Designing a minibinder against acetolactate synthase

The target is acetolactate synthase from Opitutae: MSSEILRSPGDDAIRQFSIFADNKVGRLNDIIVLLAQHDIHILSLCTVDTTDSAIIRLIPDYWENVKALFDEHGYAYSMNEVMVVEFATEQDIRTVTCALTQTEINIHYTYPMLMRPAGKCGLVLHLEDNEMAADILTRSSIRVLTQSDLAR

The starting binder is: QDYLEDFKLYAKFFVLQFGPDDKELQELYEEIEKDPSEETLRKFFKRLSKYTGTNFGSVFELYFLNN

Predicted complex (target, then binder):
Amino acid sequence: MSSEILRSPGDDAIRQFSIFADNKVGRLNDIIVLLAQHDIHILSLCTVDTTDSAIIRLIPDYWENVKALFDEHGYAYSMNEVMVVEFATEQDIRTVTCALTQTEINIHYTYPMLMRPAGKCGLVLHLEDNEMAADILTRSSIRVLTQSDLAR
Amino acid sequence: QDYLEDFKLYAKFFVLQFGPDDKELQELYEEIEKDPSEETLRKFFKRLSKYTGTNFGSVFELYFLNN
Repeated sequence: MSSEILRSPGDDAIRQFSIFADNKVGRLNDIIVLLAQHDIHILSLCTVDTTDSAIIRLIPDYWENVKALFDEHGYAYSMNEVMVVEFATEQDIRTVTCALTQTEINIHYTYPMLMRPAGKCGLVLHLEDNEMAADILTRSSIRVLTQSDLAR
Repeated sequence: QDYLEDFKLYAKFFVLQFGPDDKELQELYEEIEKDPSEETLRKFFKRLSKYTGTNFGSVFELYFLNN
């Protein structure tokens, strides 16, 4: 295929949930059980702890089902777009780190995927400018994943 | 799958990204290079949590649950 236009990640962007928890351990356990009961896999997760509470960051394989479940169960959450980049080698890592550093794109936060979403390691990035970052990384032959890449 | 190799690669990314500003993170990464294990990875990601504000402690627990 000689000249396909790459789709912007905006419409098929990967969505992260941020769930407010005033009881992190209990809320996390409840979420894990709920999603497992509905055959939804957690592809990545981390938490941001505060003095009184926590934010649980979560990437599922099917975000629309999770939104419906969280609405039904009254969870306090929000969603935001994140970027997931692939790598398999130390050279890929150097390519990613050099590209982000040289372009001065701010990383708000980052954490690993808990599995290989398309057969390779994935790194979750919440960035200041996803479109610029995706363009630069793709030109350096780093694959930027889409929501369709995460779906089973 | 060889998930210890995956986390070693992730640790490489983080040491390149944050290590110049944190000698302890560099030393912990060197421990991973000498002995890539759950113990050395946990030490590294515990230190990393300080600099990112992100608690990576549950990453390993979910990893083993999804085995």

All structures here are computed, and each change in binding is a prediction rather than a measurement.

The first candidate makes the swaps D6T/Y10F in the starting binder, our initial baseline. Binder Asp6 forms a salt bridge with target Arg116 and touches Cys121. Binder Tyr10 lies among target Phe87, Pro112, Cys121 and Gly122, hydrogen bonding to the backbone of Met113 and Gly122. Predicted binding is greatly reduced, and no reliable bound arrangement emerges. Threonine lacks the charge and phenylalanine the hydroxyl, so either loss could be responsible.

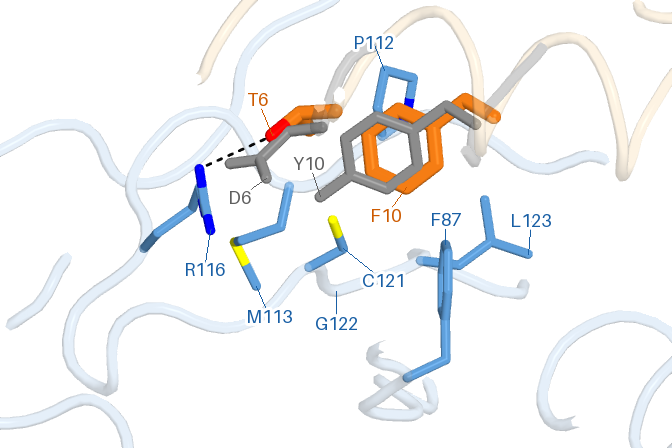
D6T/Y10F near target Phe87, Met113, Arg116 and Gly122, with old side chains gray, new ones orange and target residues blue. Dashes in these pictures mark polar contacts in a single prediction; the text counts only contacts that most of the models share.

D6Q/Y10V replaces the same salt-bridging aspartate and hydrogen-bonding tyrosine. The pair is predicted to be strongly deleterious, and the binder's placement is again uncertain. Glutamine is uncharged, and valine is probably too short to fill the tyrosine's site.

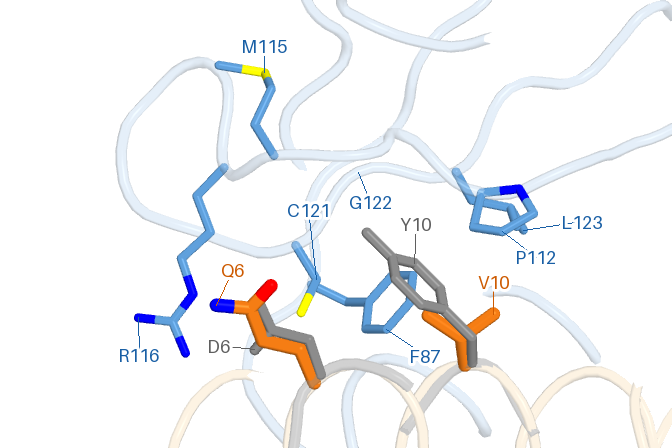
D6Q/Y10V overlaid on the baseline pose, near target Phe87, Pro112 and Arg116.

F14L changes a ring on the binder's first helix that rests against target Thr110, Pro112 and Leu123. The swap is predicted to diminish binding. Leucine only grazes Thr110, suggesting that this patch needs the breadth of a ring as well as hydrophobicity.

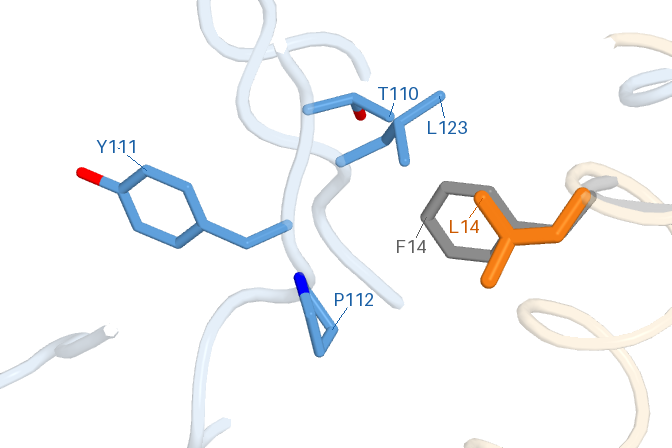
F14L beside target Thr110, Pro112 and Leu123.

D6N/F14M alters that ring together with the partner of target Arg116. By the model, this candidate is less likely to bind. Binder Asn6 touches target Leu114 and Cys121 without a salt bridge, and Met14 keeps only target Thr110. Binder Tyr10 also trades several contacts for target Thr110 and Tyr111, so the helix may sit differently.

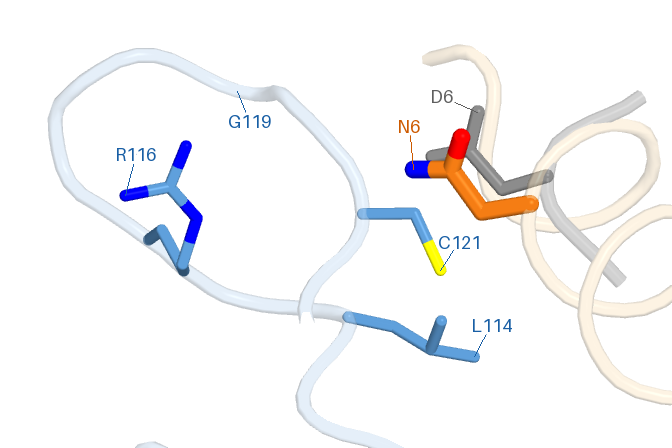
D6N beside target Leu114, Arg116 and Cys121.

Y10V/F14L/L62F shrinks two first-helix rings that flank target Pro112 and enlarges binder Leu62, which meets target Ile32, Leu45 and Leu114 from the fourth helix. The combination is computed to be highly unfavorable, with no dependable pose. F14L is unfavorable alone and probably contributes.

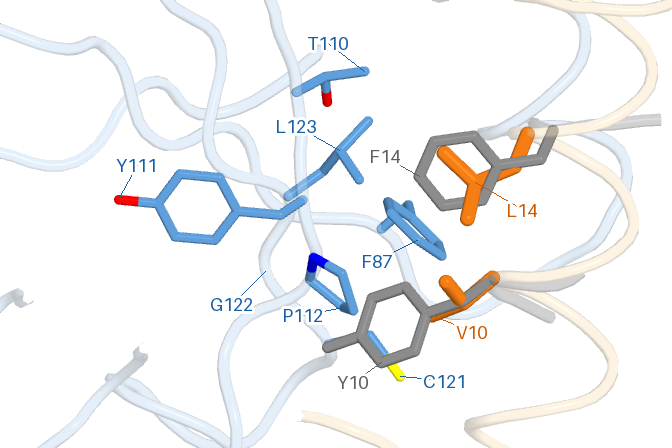
Y10V/F14L overlaid on the baseline pose, near target Phe87, Thr110 and Pro112.

F13L replaces the first-helix ring lying against target Ile93, Thr97 and Leu123. Predicted binding is reduced. Yet leucine keeps those partners and adds target Phe87, while binder Lys12 gains a salt bridge to target Glu90. The contacts do not explain this result.

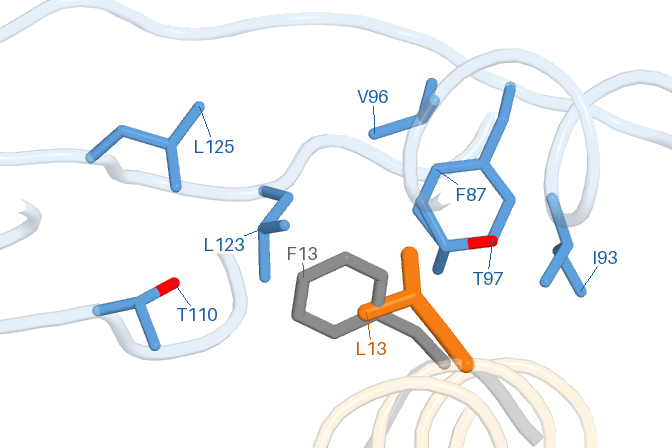
F13L among target Phe87, Ile93, Thr97 and Leu123.

D6Q/Y10V/L62Y changes the binder residues facing target Arg116, Gly122 and Leu45, respectively. It is predicted to diminish binding sharply, and the binder cannot be placed with confidence. Tyrosine at position 62 apparently cannot make up for the other two swaps.

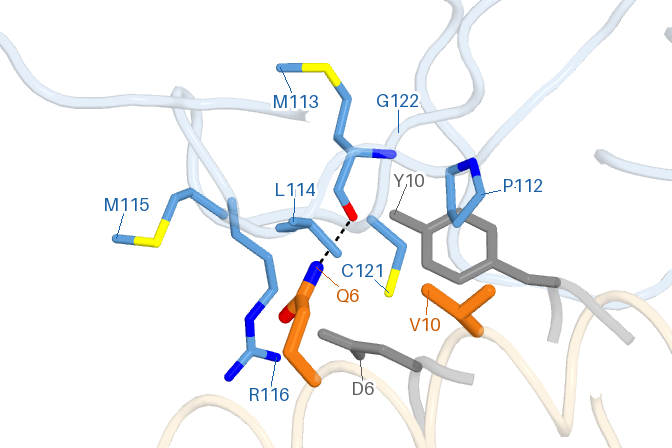
D6Q/Y10V near target Pro112, Arg116 and Gly122.

In Q1V/Q17F/F56M, binder Gln1 has no lasting target contact, Gln17 brushes target Thr97 and Ile107, and Phe56 rests on target Tyr111 and Pro112. The set is predicted to be neutral, so the starting design remains the baseline. Binder Phe17 settles against target Thr97, Leu100 and Ile107, and Met56 keeps the old ring's partners. The added packing may be worth little, or another swap may offset it.

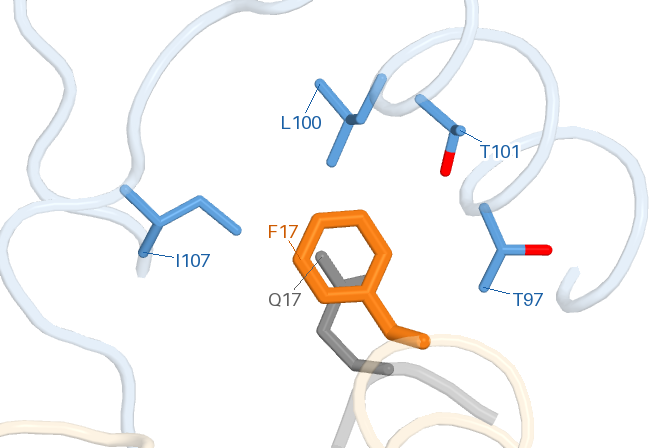
Q17F beside target Thr97, Leu100 and Ile107.

T54I changes a binder loop residue that touches target Cys46 and hydrogen bonds to Arg57. The swap is predicted to boost binding and joins the baseline. Isoleucine stays against Cys46 but gives up the hydrogen bond. Binder Asn55 also loses its bond to target Asp49, while binder Tyr63 gains contact with target Met113. A larger nonpolar branched side chain plausibly suits this strand surface well enough to outweigh the polar losses.

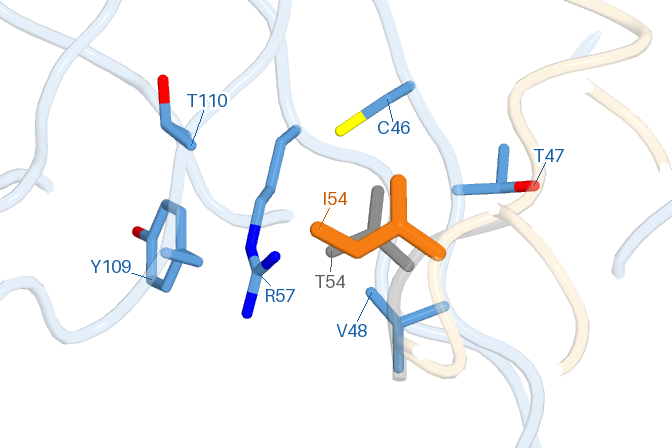
T54I beside target Cys46, Thr47 and Arg57.

Y10K/Y63F replaces two binder tyrosines: Tyr10, bonded to the backbone of target Gly122, and Tyr63, lying on target Met113 and Leu114. The model makes this candidate far less likely to bind and finds no convincing pose. Burying a charge near target Phe87 and Pro112 is a likely cost, although Y63F may contribute.

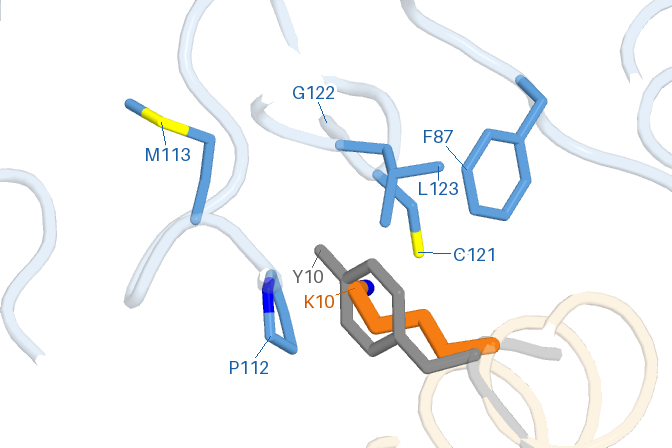
Y10K overlaid on the baseline pose, near target Phe87, Pro112 and Gly122.

K12L/F56Y changes binder Lys12, which touches target Glu90 and Ile93 close to the positive Arg94, and binder Phe56, on target Tyr111 and Pro112. Predicted binding is improved, and both swaps are carried forward. Leucine keeps the packing without the charge repulsion, while tyrosine keeps the ring contacts and hydrogen bonds to the backbone of target Thr110. Either could account for the gain.

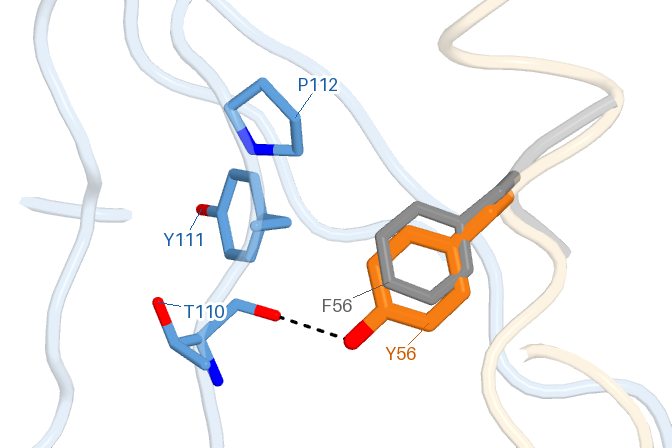
F56Y beside target Thr110, Tyr111 and Pro112.

In L9Y/F13L, binder Leu9 starts against target Phe87, Thr89 and Glu90, and Phe13 against target Ile93 and Leu123. The pair is computed to be strongly unfavorable. Leu13 keeps its predecessor's partners, but Tyr9 exchanges its own for target Ile93. F13L alone costs less on the starting design, which suggests that the bulky tyrosine adds to the penalty.

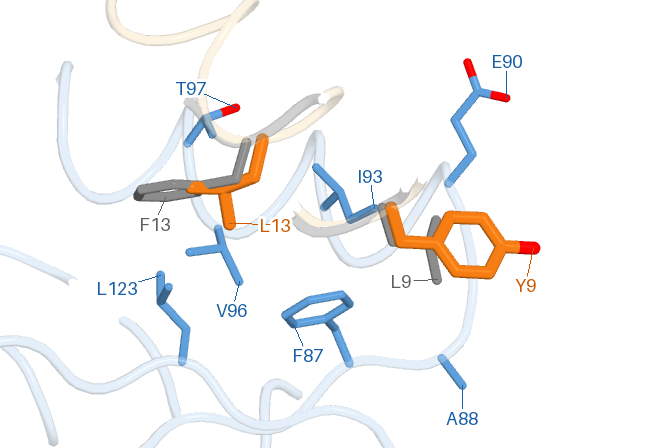
L9Y/F13L near target Phe87, Glu90, Ile93 and Leu123.

E5K/D6Q/L62Y involves binder Glu5, with no regular target partner, Asp6, paired with target Arg116, and Leu62, now on target Leu45 and Leu114. It is predicted to be deleterious. Binder Tyr62 reaches target Ile32, Ile42 and Leu45 and bonds to the Ile42 backbone, but Gln6 retains only target Cys121. The missing salt bridge may outweigh the new contacts.

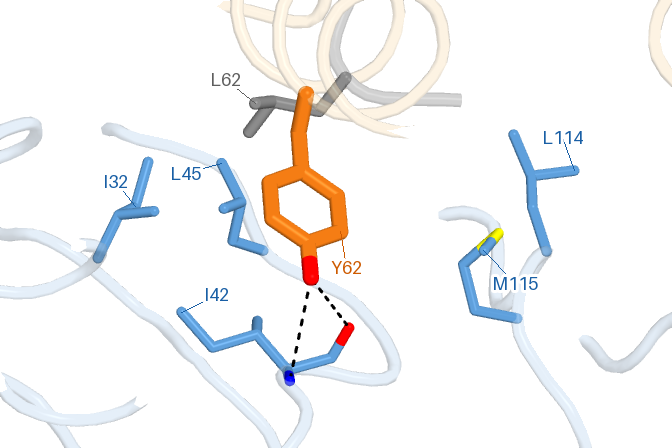
L62Y among target Ile32, Ile42 and Leu45.

D6Q/F7M/E33D changes the same salt-bridging aspartate along with binder Phe7 and Glu33, neither in steady contact with the target. Predicted binding is reduced. Binder Met7 picks up target Leu114 as binder Leu62 loses it. The bridge to target Arg116 is again absent, making it the common suspect, though no candidate changes Asp6 alone.

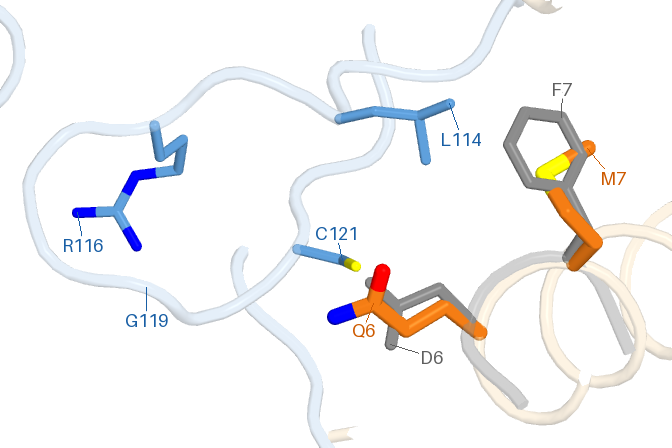
D6Q/F7M near target Leu114, Arg116 and Cys121.

In F45L/S58A/V59G, binder Phe45 on the third helix has no persistent target contact. On the fourth, Ser58 skims target Leu45, Cys46 and Thr47, and Val59 presses on target Cys46 and Pro112. The set is predicted to be beneficial and becomes the baseline. Ala58 and Gly59 touch the target only lightly, but binder Tyr3, Leu9 and Phe18 gain target Leu114, Ala88 and Thr110, respectively, while some other contacts lapse. Smaller side chains may let the binder settle differently, although no single swap can be credited.

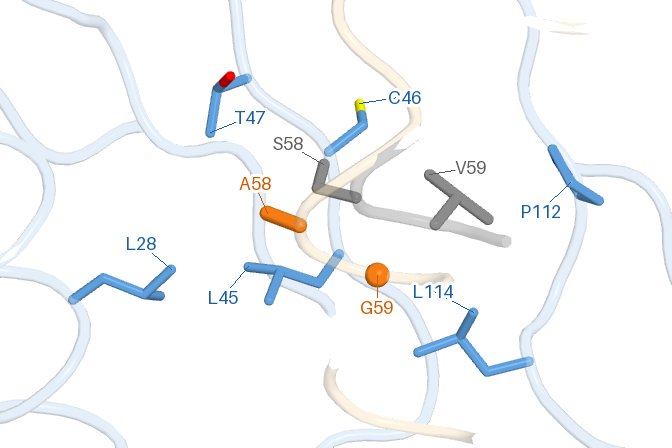
S58A/V59G facing target Leu45, Cys46, Thr47 and Pro112.

Y10V alone replaces the ring that still lies among target Phe87, Pro112, Cys121 and Gly122 and bonds to the Gly122 backbone. The swap is computed to be unfavorable. Valine holds only Phe87 and Pro112, supporting the idea that tyrosine's reach and hydrogen bond matter here.

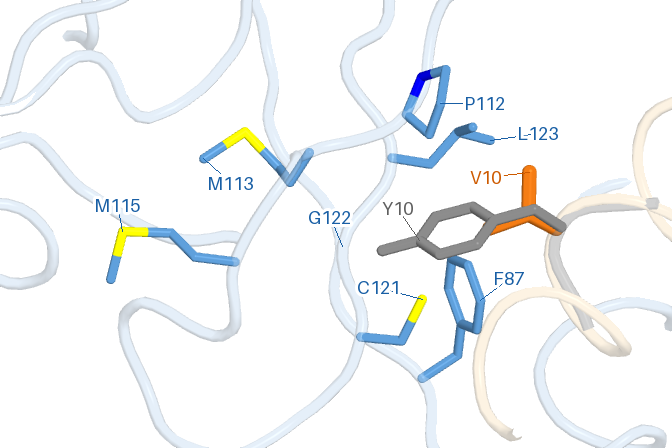
Y10V among target Phe87, Pro112, Cys121 and Gly122.

The best design carries K12L/F45L/T54I/F56Y/S58A/V59G, has a confidently modelled interface, and is predicted to bind far better than the start: QDYLEDFKLYALFFVLQFGPDDKELQELYEEIEKDPSEETLRKFLKRLSKYTGINYGAGFELYFLNN

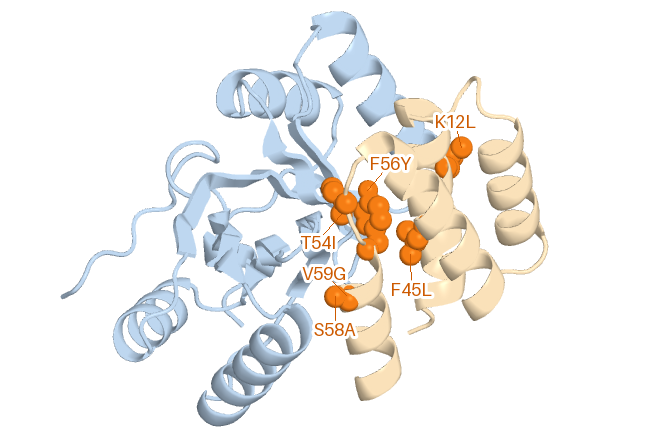
The final complex, with the target pale blue, the binder pale orange and the changed side chains as orange spheres.

The predictions favor a first helix with Asp6 opposite target Arg116 and Tyr10 reaching the backbone of target Gly122. Beside them, binder Leu9, Phe13 and Phe14 cover the nonpolar surface around target Phe87, Ile93, Pro112 and Leu123. Every candidate that neutralizes position 6 or replaces one of these three aromatic residues is predicted to lose binding, as is the one that enlarges position 9, so such swaps are best avoided.

Elsewhere, the model favors a branched nonpolar residue at binder position 54 against target Cys46, next to the backbone pairing of binder Asn55 with target Thr47. Binder Leu62 serves the patch around target Ile32, and no candidate with a ring there comes out ahead. On the evidence of grouped swaps, the predictions also favor an uncharged Leu12 near target Arg94, Tyr56 over target Tyr111 and Pro112, and small residues at binder positions 58 and 59 together with leucine at binder position 45.